Engineer: The target is a thioredoxin family protein from Methanothrix: MDLISLAEDFIAAKQEEISLELSRKYLLSSDEVSEIVSTFLEDSYGPAMALAGEIAGREGLVLLFIGRKDCAICQRCYPVLERFIIEHREIEPVILDYSQTEGLIYHLIHREERGMLPLIAFIFKGKMMMKTCGECAAEHVYEKCYRDIRDDCSQNLYVH

The starting design is a 93-residue minibinder: RRFFLKLDLDIDDLSDKELRKVIAFIILYFEEFEDRFPEDEKEFIKKIKKKLEDVLKTGGGRSSRALIRTALRIVIQTIRESEEEEEEEEEEQ

Computed backbone of the complex, before any changes:
């Protein structure tokens, strides 16, 4: 599952949805609708799209974590992931709060909105290798996922 | 080009056509980011949104500048708080 494709699919679907709503409900020309929607998505989701592009361009394994300060499951998960990351220094963590502007990457890659924090994803060369939400797995689950990705990457040298 | 996402917006200088774009932008922001607004403000935001929708449906804009200014202030404050929260976390860490 490709990170950029997910993000682009979300933006395209949102653009079509909003364009139809504005055209149907209001006295706006097609040129006005196009300009409003393009500007809105760029201003709102632009920083998250830029982050998705930056992550997809990385050569290493990325661990994306999106949580929130008032999320009890997130608070239990932080020390587990910190230990895991410390033991695997080659993993590149990207840790975000859902309320941050760049935290909108959550919606680019996960379509369900409520009660679904934290979001945890492993991303390698733009490919979504694992994604979980609303739970904190035990460390051995992350260890197994990391080993499977590492072994695949070592054998999969044709992916550059 | 960023559109009305930062402070310095002055709607008094906007044409009617530009005001319609601002109104549409505000409506979209209220709909897309409802979860980012304080719970105790959501009823007030729904009332403002409905009034803005009525203005946009009738093609009006000029008599609504006070309403637009109020709505825009809410949107800008929410964006600013999102950006301030990011800065605080960086400084503390």

Where do they meet?

Analyst: Binder helix 1 lies across the target's hydrophobic Ile18, Leu22, Ile36 and Phe40, which are ringed by charged residues. Helix 2 meets target Tyr26, and the binder's N-terminal loop reaches target Asp43. All structures and effects on binding here are computed predictions, not measurements.

Engineer: What about E32Q with I79F? In helix 1, Glu32 forms a salt bridge with target Lys14 and touches Phe40 and Tyr45. Ile79, in helix 3, has no steady contact.

Analyst: Predicted binding is improved, and this mutant becomes the baseline. Gln32 hydrogen bonds to target Lys14 and lies against Ile18 and Phe40, while Phe79 finds no partner. Binder Tyr29 and Glu31 gain bonds to target Asp43 and Lys25, respectively. A neutral amide may suit the hydrophobic edge, though neither change is isolated.

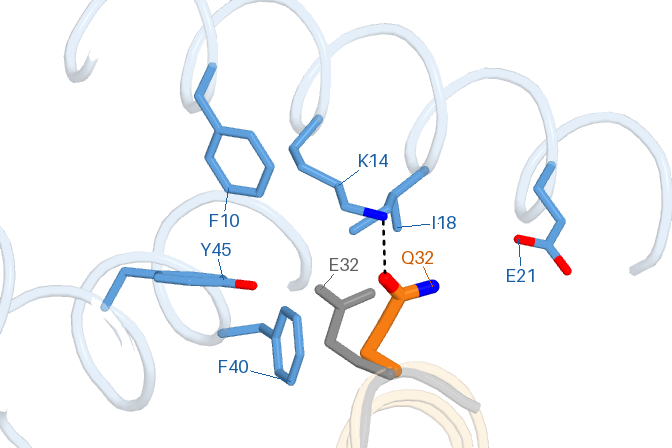
E32Q near target Lys14, Ile18 and Phe40, with the old side chain gray, the new one orange and target residues blue. In every panel, a dashed line is a polar contact in that particular model; the discussion ignores those that don't recur across predictions.

Engineer: And K21F with L56V? Lys21, in helix 1, pairs with target Glu35 and touches Ile36. Leu56, in helix 2, meets target Tyr26 and Leu27.

Analyst: The pair is predicted to be tolerated, and the baseline stays. Phe21 rests on target Glu35, Ile36 and Thr39, and Val56 still reaches Tyr26. Added packing may offset the lost salt bridge.

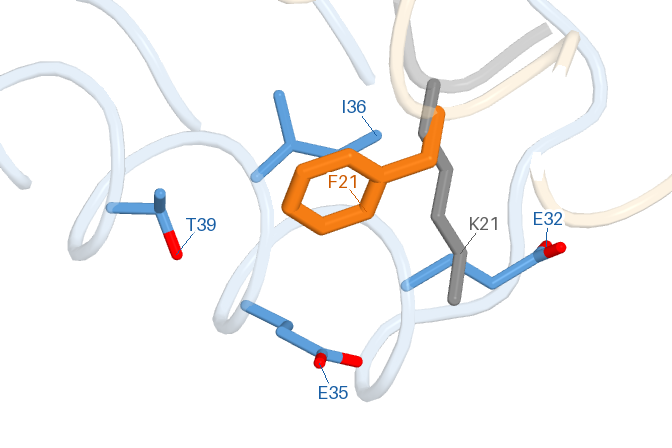
K21F beside target Glu35, Ile36 and Thr39.

Engineer: How about R2K, R20F and F25G? The loop's Arg2 bonds to target Asp43 and Thr101. In helix 1, Arg20 bonds to the backbone of target Leu27, and Phe25 covers target Thr39, Phe40 and Asp43.

Analyst: Predicted affinity decreases sharply. The new residues make little or no contact, and binder Phe3 lets go of target Thr39 and Asp43. Glycine probably leaves a cavity and loosens the helix, but the other changes may contribute.

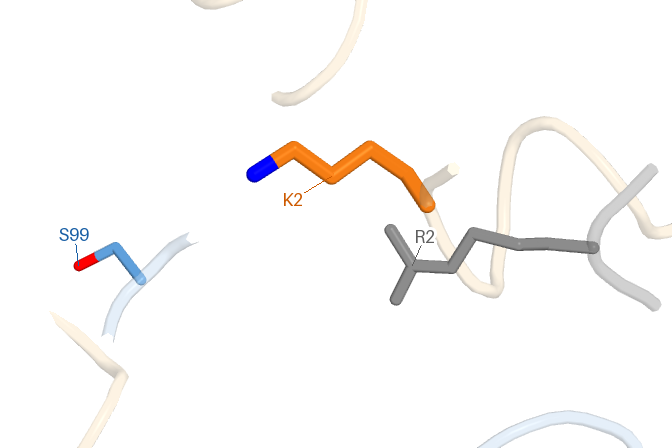
R2K with target Ser99, the old binder superimposed on the new pose.

Engineer: What of R2Y with F33V? Besides Arg2, that replaces helix 1's Phe33, which sits among target Phe40, Ser44, Tyr45 and Leu104.

Analyst: It is predicted to be severely damaging. The binder cannot be placed reliably, so there are no contacts to read. Valine may be too short to fill the ring's space.

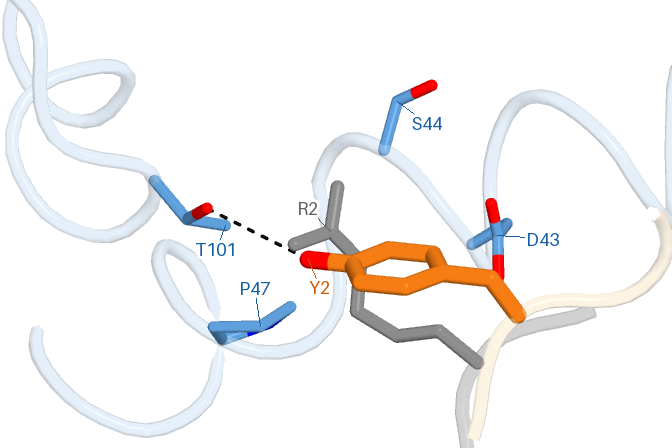
R2Y with target Asp43, Ser44, Pro47 and Thr101.

Engineer: Suppose R2L and R20K replace the arginines that bond to target Asp43, Thr101 and Leu27?

Analyst: Predicted binding is essentially unchanged, so neither is kept. Leu2 only grazes target Glu42 and Asp43, while Lys20 touches target Leu28 and pairs with Glu32. Arg2's bonds seem dispensable, or the new salt bridge compensates.

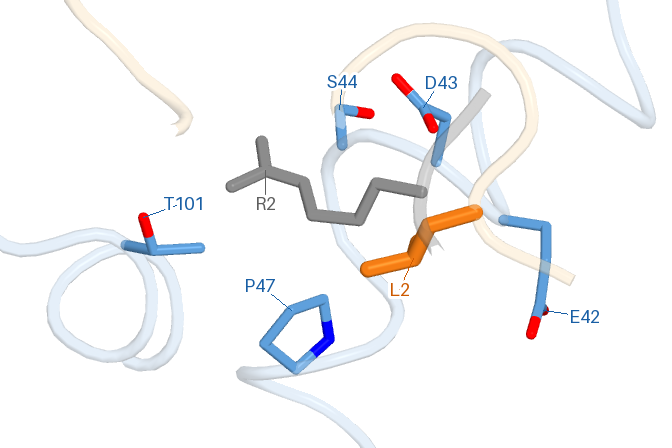
R2L near target Glu42 and Asp43.

Engineer: And R20K with R36L? Arg36, in helix 1, bonds to the backbone of target Tyr98 and Ser99 and leans on Leu104.

Analyst: The modelled interaction is about as strong as the baseline's, which stays. Lys20 again pairs with target Glu32, and Leu36 touches target Tyr98 and Ser99 without hydrogen bonds. Nonpolar contact may be enough there.

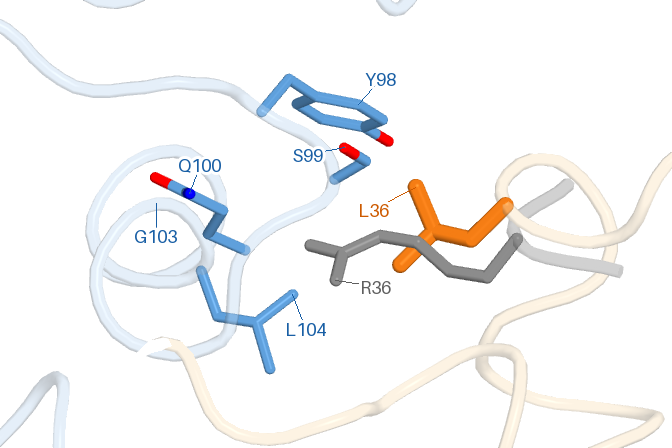
R36L beside target Tyr98, Ser99 and Leu104.

Engineer: What do F3Y, K21N and F33K do? Phe3 touches target Thr39 and Asp43, Lys21 pairs with target Glu35, and Phe33 fills the space beside target Phe40.

Analyst: Predicted binding is greatly reduced, and no trustworthy arrangement of the complex emerges. Burying lysine's charge in place of Phe33 is a plausible cause, though the changes cannot be separated.

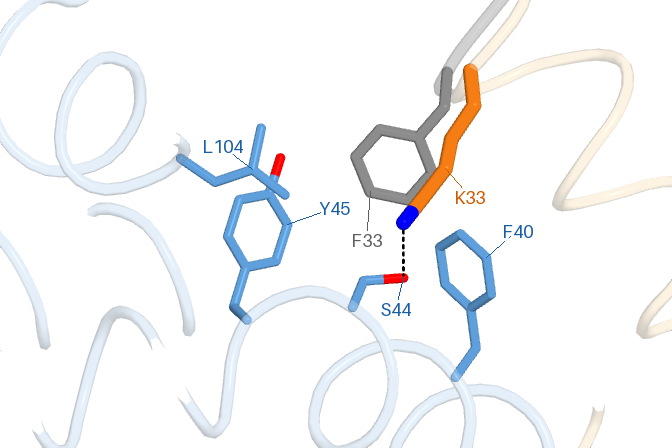
F33K with target Phe40, Ser44, Tyr45 and Leu104.

Engineer: Take F33R, R36Y and E86L. Phe33 and Arg36 share target Leu104, and Glu86, in the binder's tail, lies near the like-charged target Glu102.

Analyst: The modelled interaction gets weaker. Arg33 bonds to target Ser44 and touches Leu104, but gives up Phe40 and Tyr45. Tyr36 packs without the backbone bonds, and Leu86 has no steady partner. Losing the aromatic packing at position 33 probably matters, as with valine and lysine.

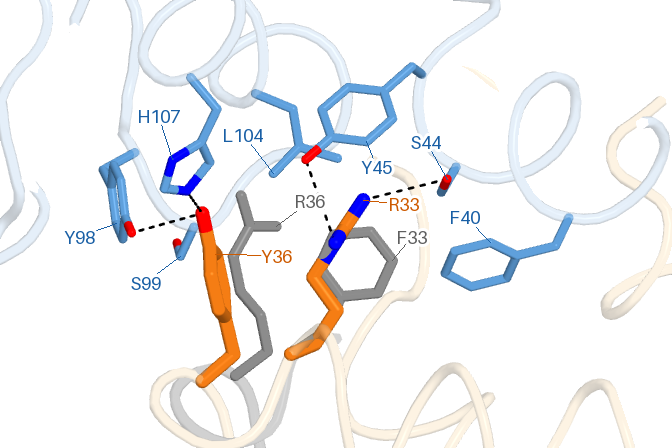
R36Y and F33R among target Phe40, Ser44, Ser99 and Leu104.

Engineer: What about R2L with I48V? Arg2 reaches target Asp43 and Thr101, while Ile48, in helix 2, is off the interface.

Analyst: Predicted affinity holds level, and the baseline stands. Neither new residue contacts the target steadily. With no Lys20 to compensate, this suggests Arg2 contributes little.

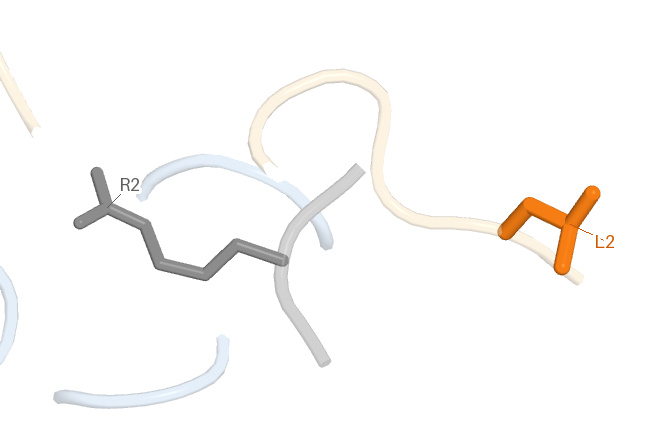
R2L with the old binder superimposed on the new pose and no target residue near enough to draw.

Engineer: And F25Y with K57M? Phe25 lies over target Thr39, Phe40 and Asp43, and helix 2's Lys57 rests on target Tyr26.

Analyst: This mutant is predicted to be damaging. Both positions keep their packing, and Tyr25 adds a hydrogen bond to target Asp43. However, binder Tyr29 loses its own bond to Asp43, and binder Leu28 leaves target Leu22. The new hydroxyl may compete with Tyr29.

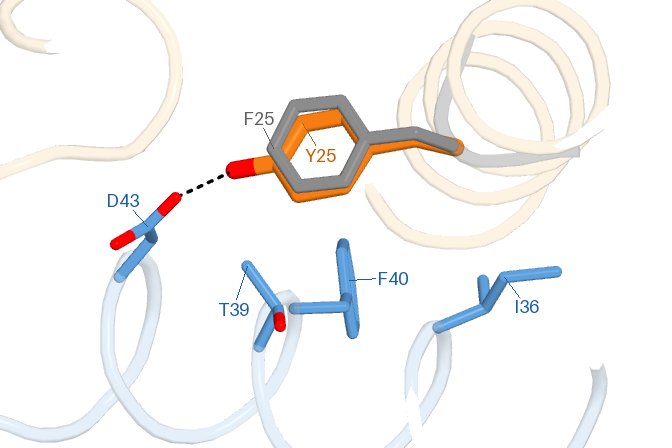
F25Y beside target Thr39, Phe40 and Asp43.

Engineer: How do E53M and L56I fare? In helix 2, Glu53 pairs with target Lys25 and hydrogen bonds to Tyr26, which binder Leu56 also touches.

Analyst: Predicted binding is reduced. Ile56 stays against target Tyr26, but Met53 merely brushes it. The lost polar contacts at position 53 are a likely reason.

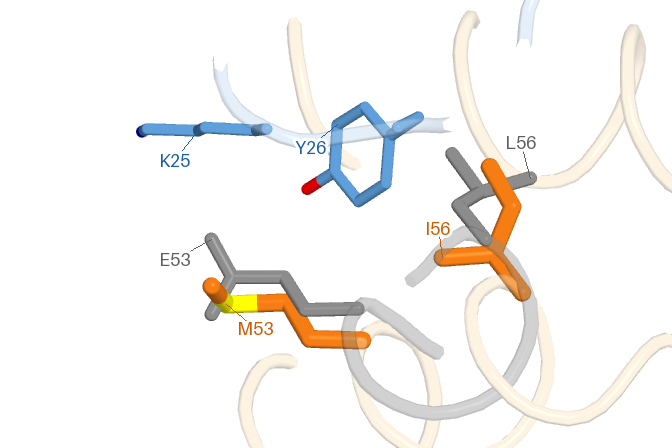
E53M and L56I near target Lys25 and Tyr26.

Engineer: What about F3M and K57R? Phe3 sits on target Thr39 and Asp43, and Lys57 on target Tyr26.

Analyst: They are predicted to be tolerated, without displacing the baseline. Met3 keeps the packing and backbone bond to target Asp43, and Arg57 still meets target Tyr26. Both seem to preserve enough of the old contact.

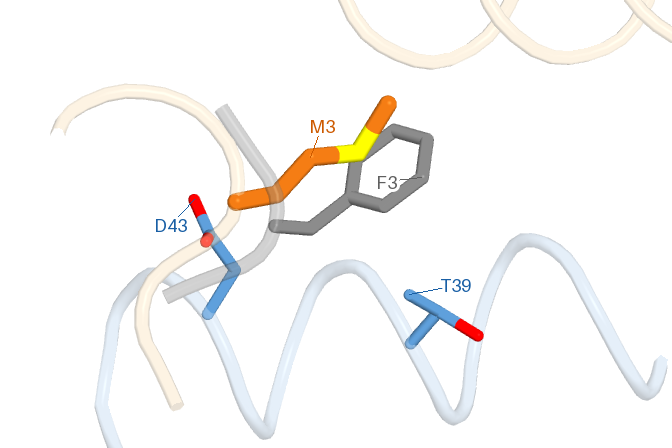
F3M beside target Thr39 and Asp43.

Engineer: And E53L with G59M? Glu53 bonds to target Lys25 and Tyr26, while Gly59, in the following loop, skims target Leu27.

Analyst: Predicted affinity decreases. Leu53 touches target Tyr26 but cannot hydrogen bond, Met59 has no steady contact, and binder Lys57 leaves Tyr26. This again suggests a polar preference at position 53, although replacing glycine could also strain the loop.

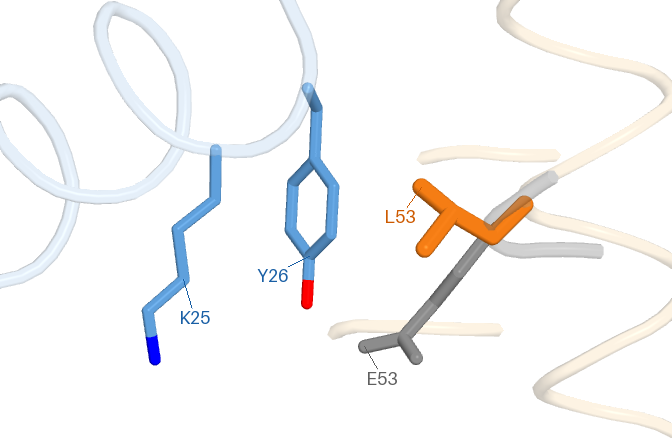
E53L near target Lys25 and Tyr26.

Engineer: Consider L28M with G59W. Helix 1's Leu28 nestles among target Ile18, Leu22 and Phe40, and Gly59 hardly reaches the target.

Analyst: The modelled interaction gets much weaker. Met28 keeps those partners and adds target Ile36, while Trp59 only grazes target Leu27, so the local contacts don't explain it. Binder Phe3 loses its hold on the target, perhaps reflecting a wider shift.

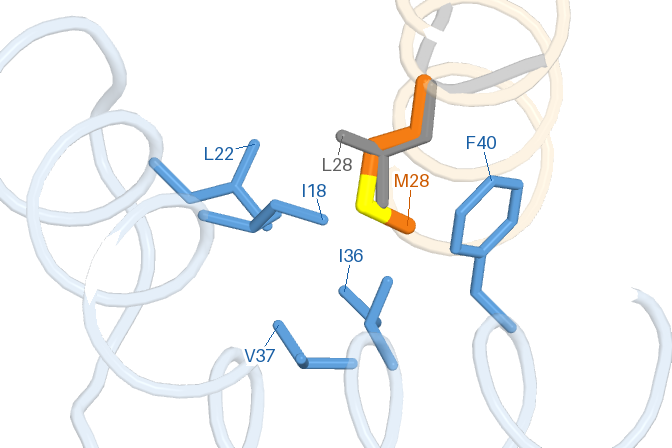
L28M among target Ile18, Leu22, Ile36 and Phe40.

Engineer: What of F3H, L56I and G59V? Phe3 meets target Thr39 and Asp43, Leu56 meets target Tyr26 and Leu27, and Gly59 lies near Leu27 too.

Analyst: Together they are predicted to be damaging. His3 scarcely reaches target Asp43, Ile56 keeps target Tyr26, and Val59 finds no partner. Lost packing at position 3 may matter, as may a branched residue in the glycine's loop.

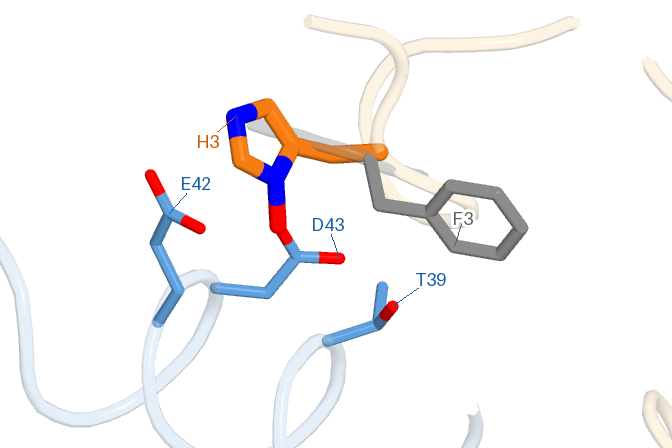
F3H near target Thr39, Glu42 and Asp43.

Engineer: And L28A with E31D? Leu28 spans target Ile18, Leu22 and Phe40, and its helix neighbor Glu31 pairs with target Lys25.

Analyst: Predicted binding is reduced. Ala28 reaches only target Phe40, and Asp31 loses the salt bridge and sits near target Glu21. Poorer packing and charge repulsion could both contribute.

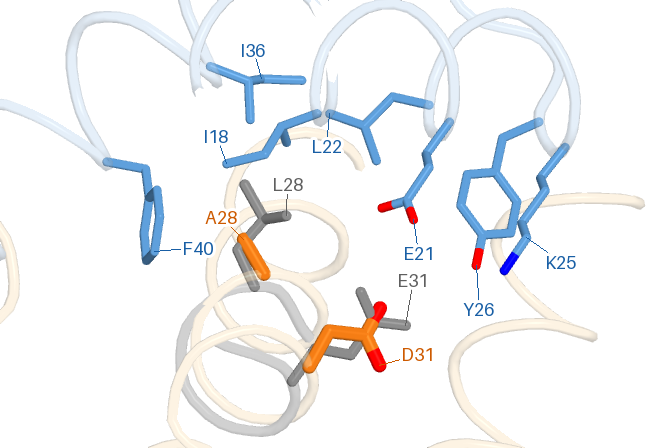
L28A and E31D with target Ile18, Glu21, Leu22, Lys25 and Phe40.

Engineer: How about F25I, E53Q and Q77K? Phe25 covers target Thr39, Phe40 and Asp43, Glu53 bonds to target Lys25 and Tyr26, and helix 3's Gln77 has no steady contact.

Analyst: This mutant is predicted to be advantageous and becomes the baseline. Ile25 retains target Thr39 and Phe40, Gln53 keeps the hydrogen bond to target Tyr26 without the salt bridge, and Lys77 stays off the interface. Binder Phe3 moves to target Pro47 and Thr101, and binder Phe4 takes over Thr39. Isoleucine may make room for that shift, though no single change can be credited.

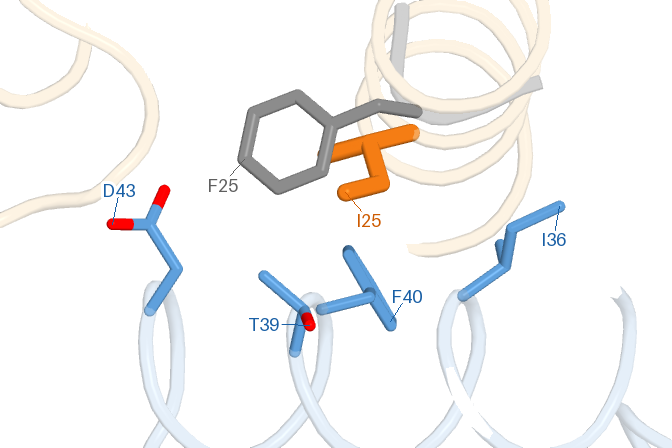
F25I beside target Thr39, Phe40 and Asp43.

Engineer: Which design is best overall?

Analyst: That one, with predicted binding greatly improved over the start. It carries F25I, E32Q, E53Q, Q77K and I79F: RRFFLKLDLDIDDLSDKELRKVIAIIILYFEQFEDRFPEDEKEFIKKIKKKLQDVLKTGGGRSSRALIRTALRIVIKTFRESEEEEEEEEEEQ

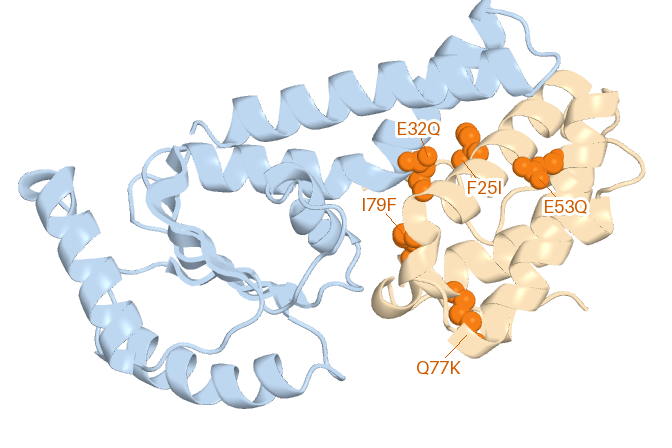
The final complex, with the target pale blue, the binder pale orange and side chains that differ from the start as orange spheres.

Engineer: So what does this target want from a binder?

Analyst: The predictions favor a hydrophobic helix face around target Phe40, with isoleucine or phenylalanine at binder position 25, leucine at 28 and phenylalanine at 33. At the rim, they favor polar partners: Gln32 for target Lys14, Glu31 for target Lys25, Tyr29 for target Asp43, and glutamine or glutamate at 53 for target Tyr26. Binder positions 2, 20, 21 and 36 look more forgiving, and position 3 accepts methionine.

They disfavor small or charged residues in the hydrophobic center, tyrosine at 25, nonpolar residues at 53 and replacements for Gly59. Since every mutant combines changes, these preferences are inferences, best supported at positions 33, 53 and 59, where different substitutions point the same way.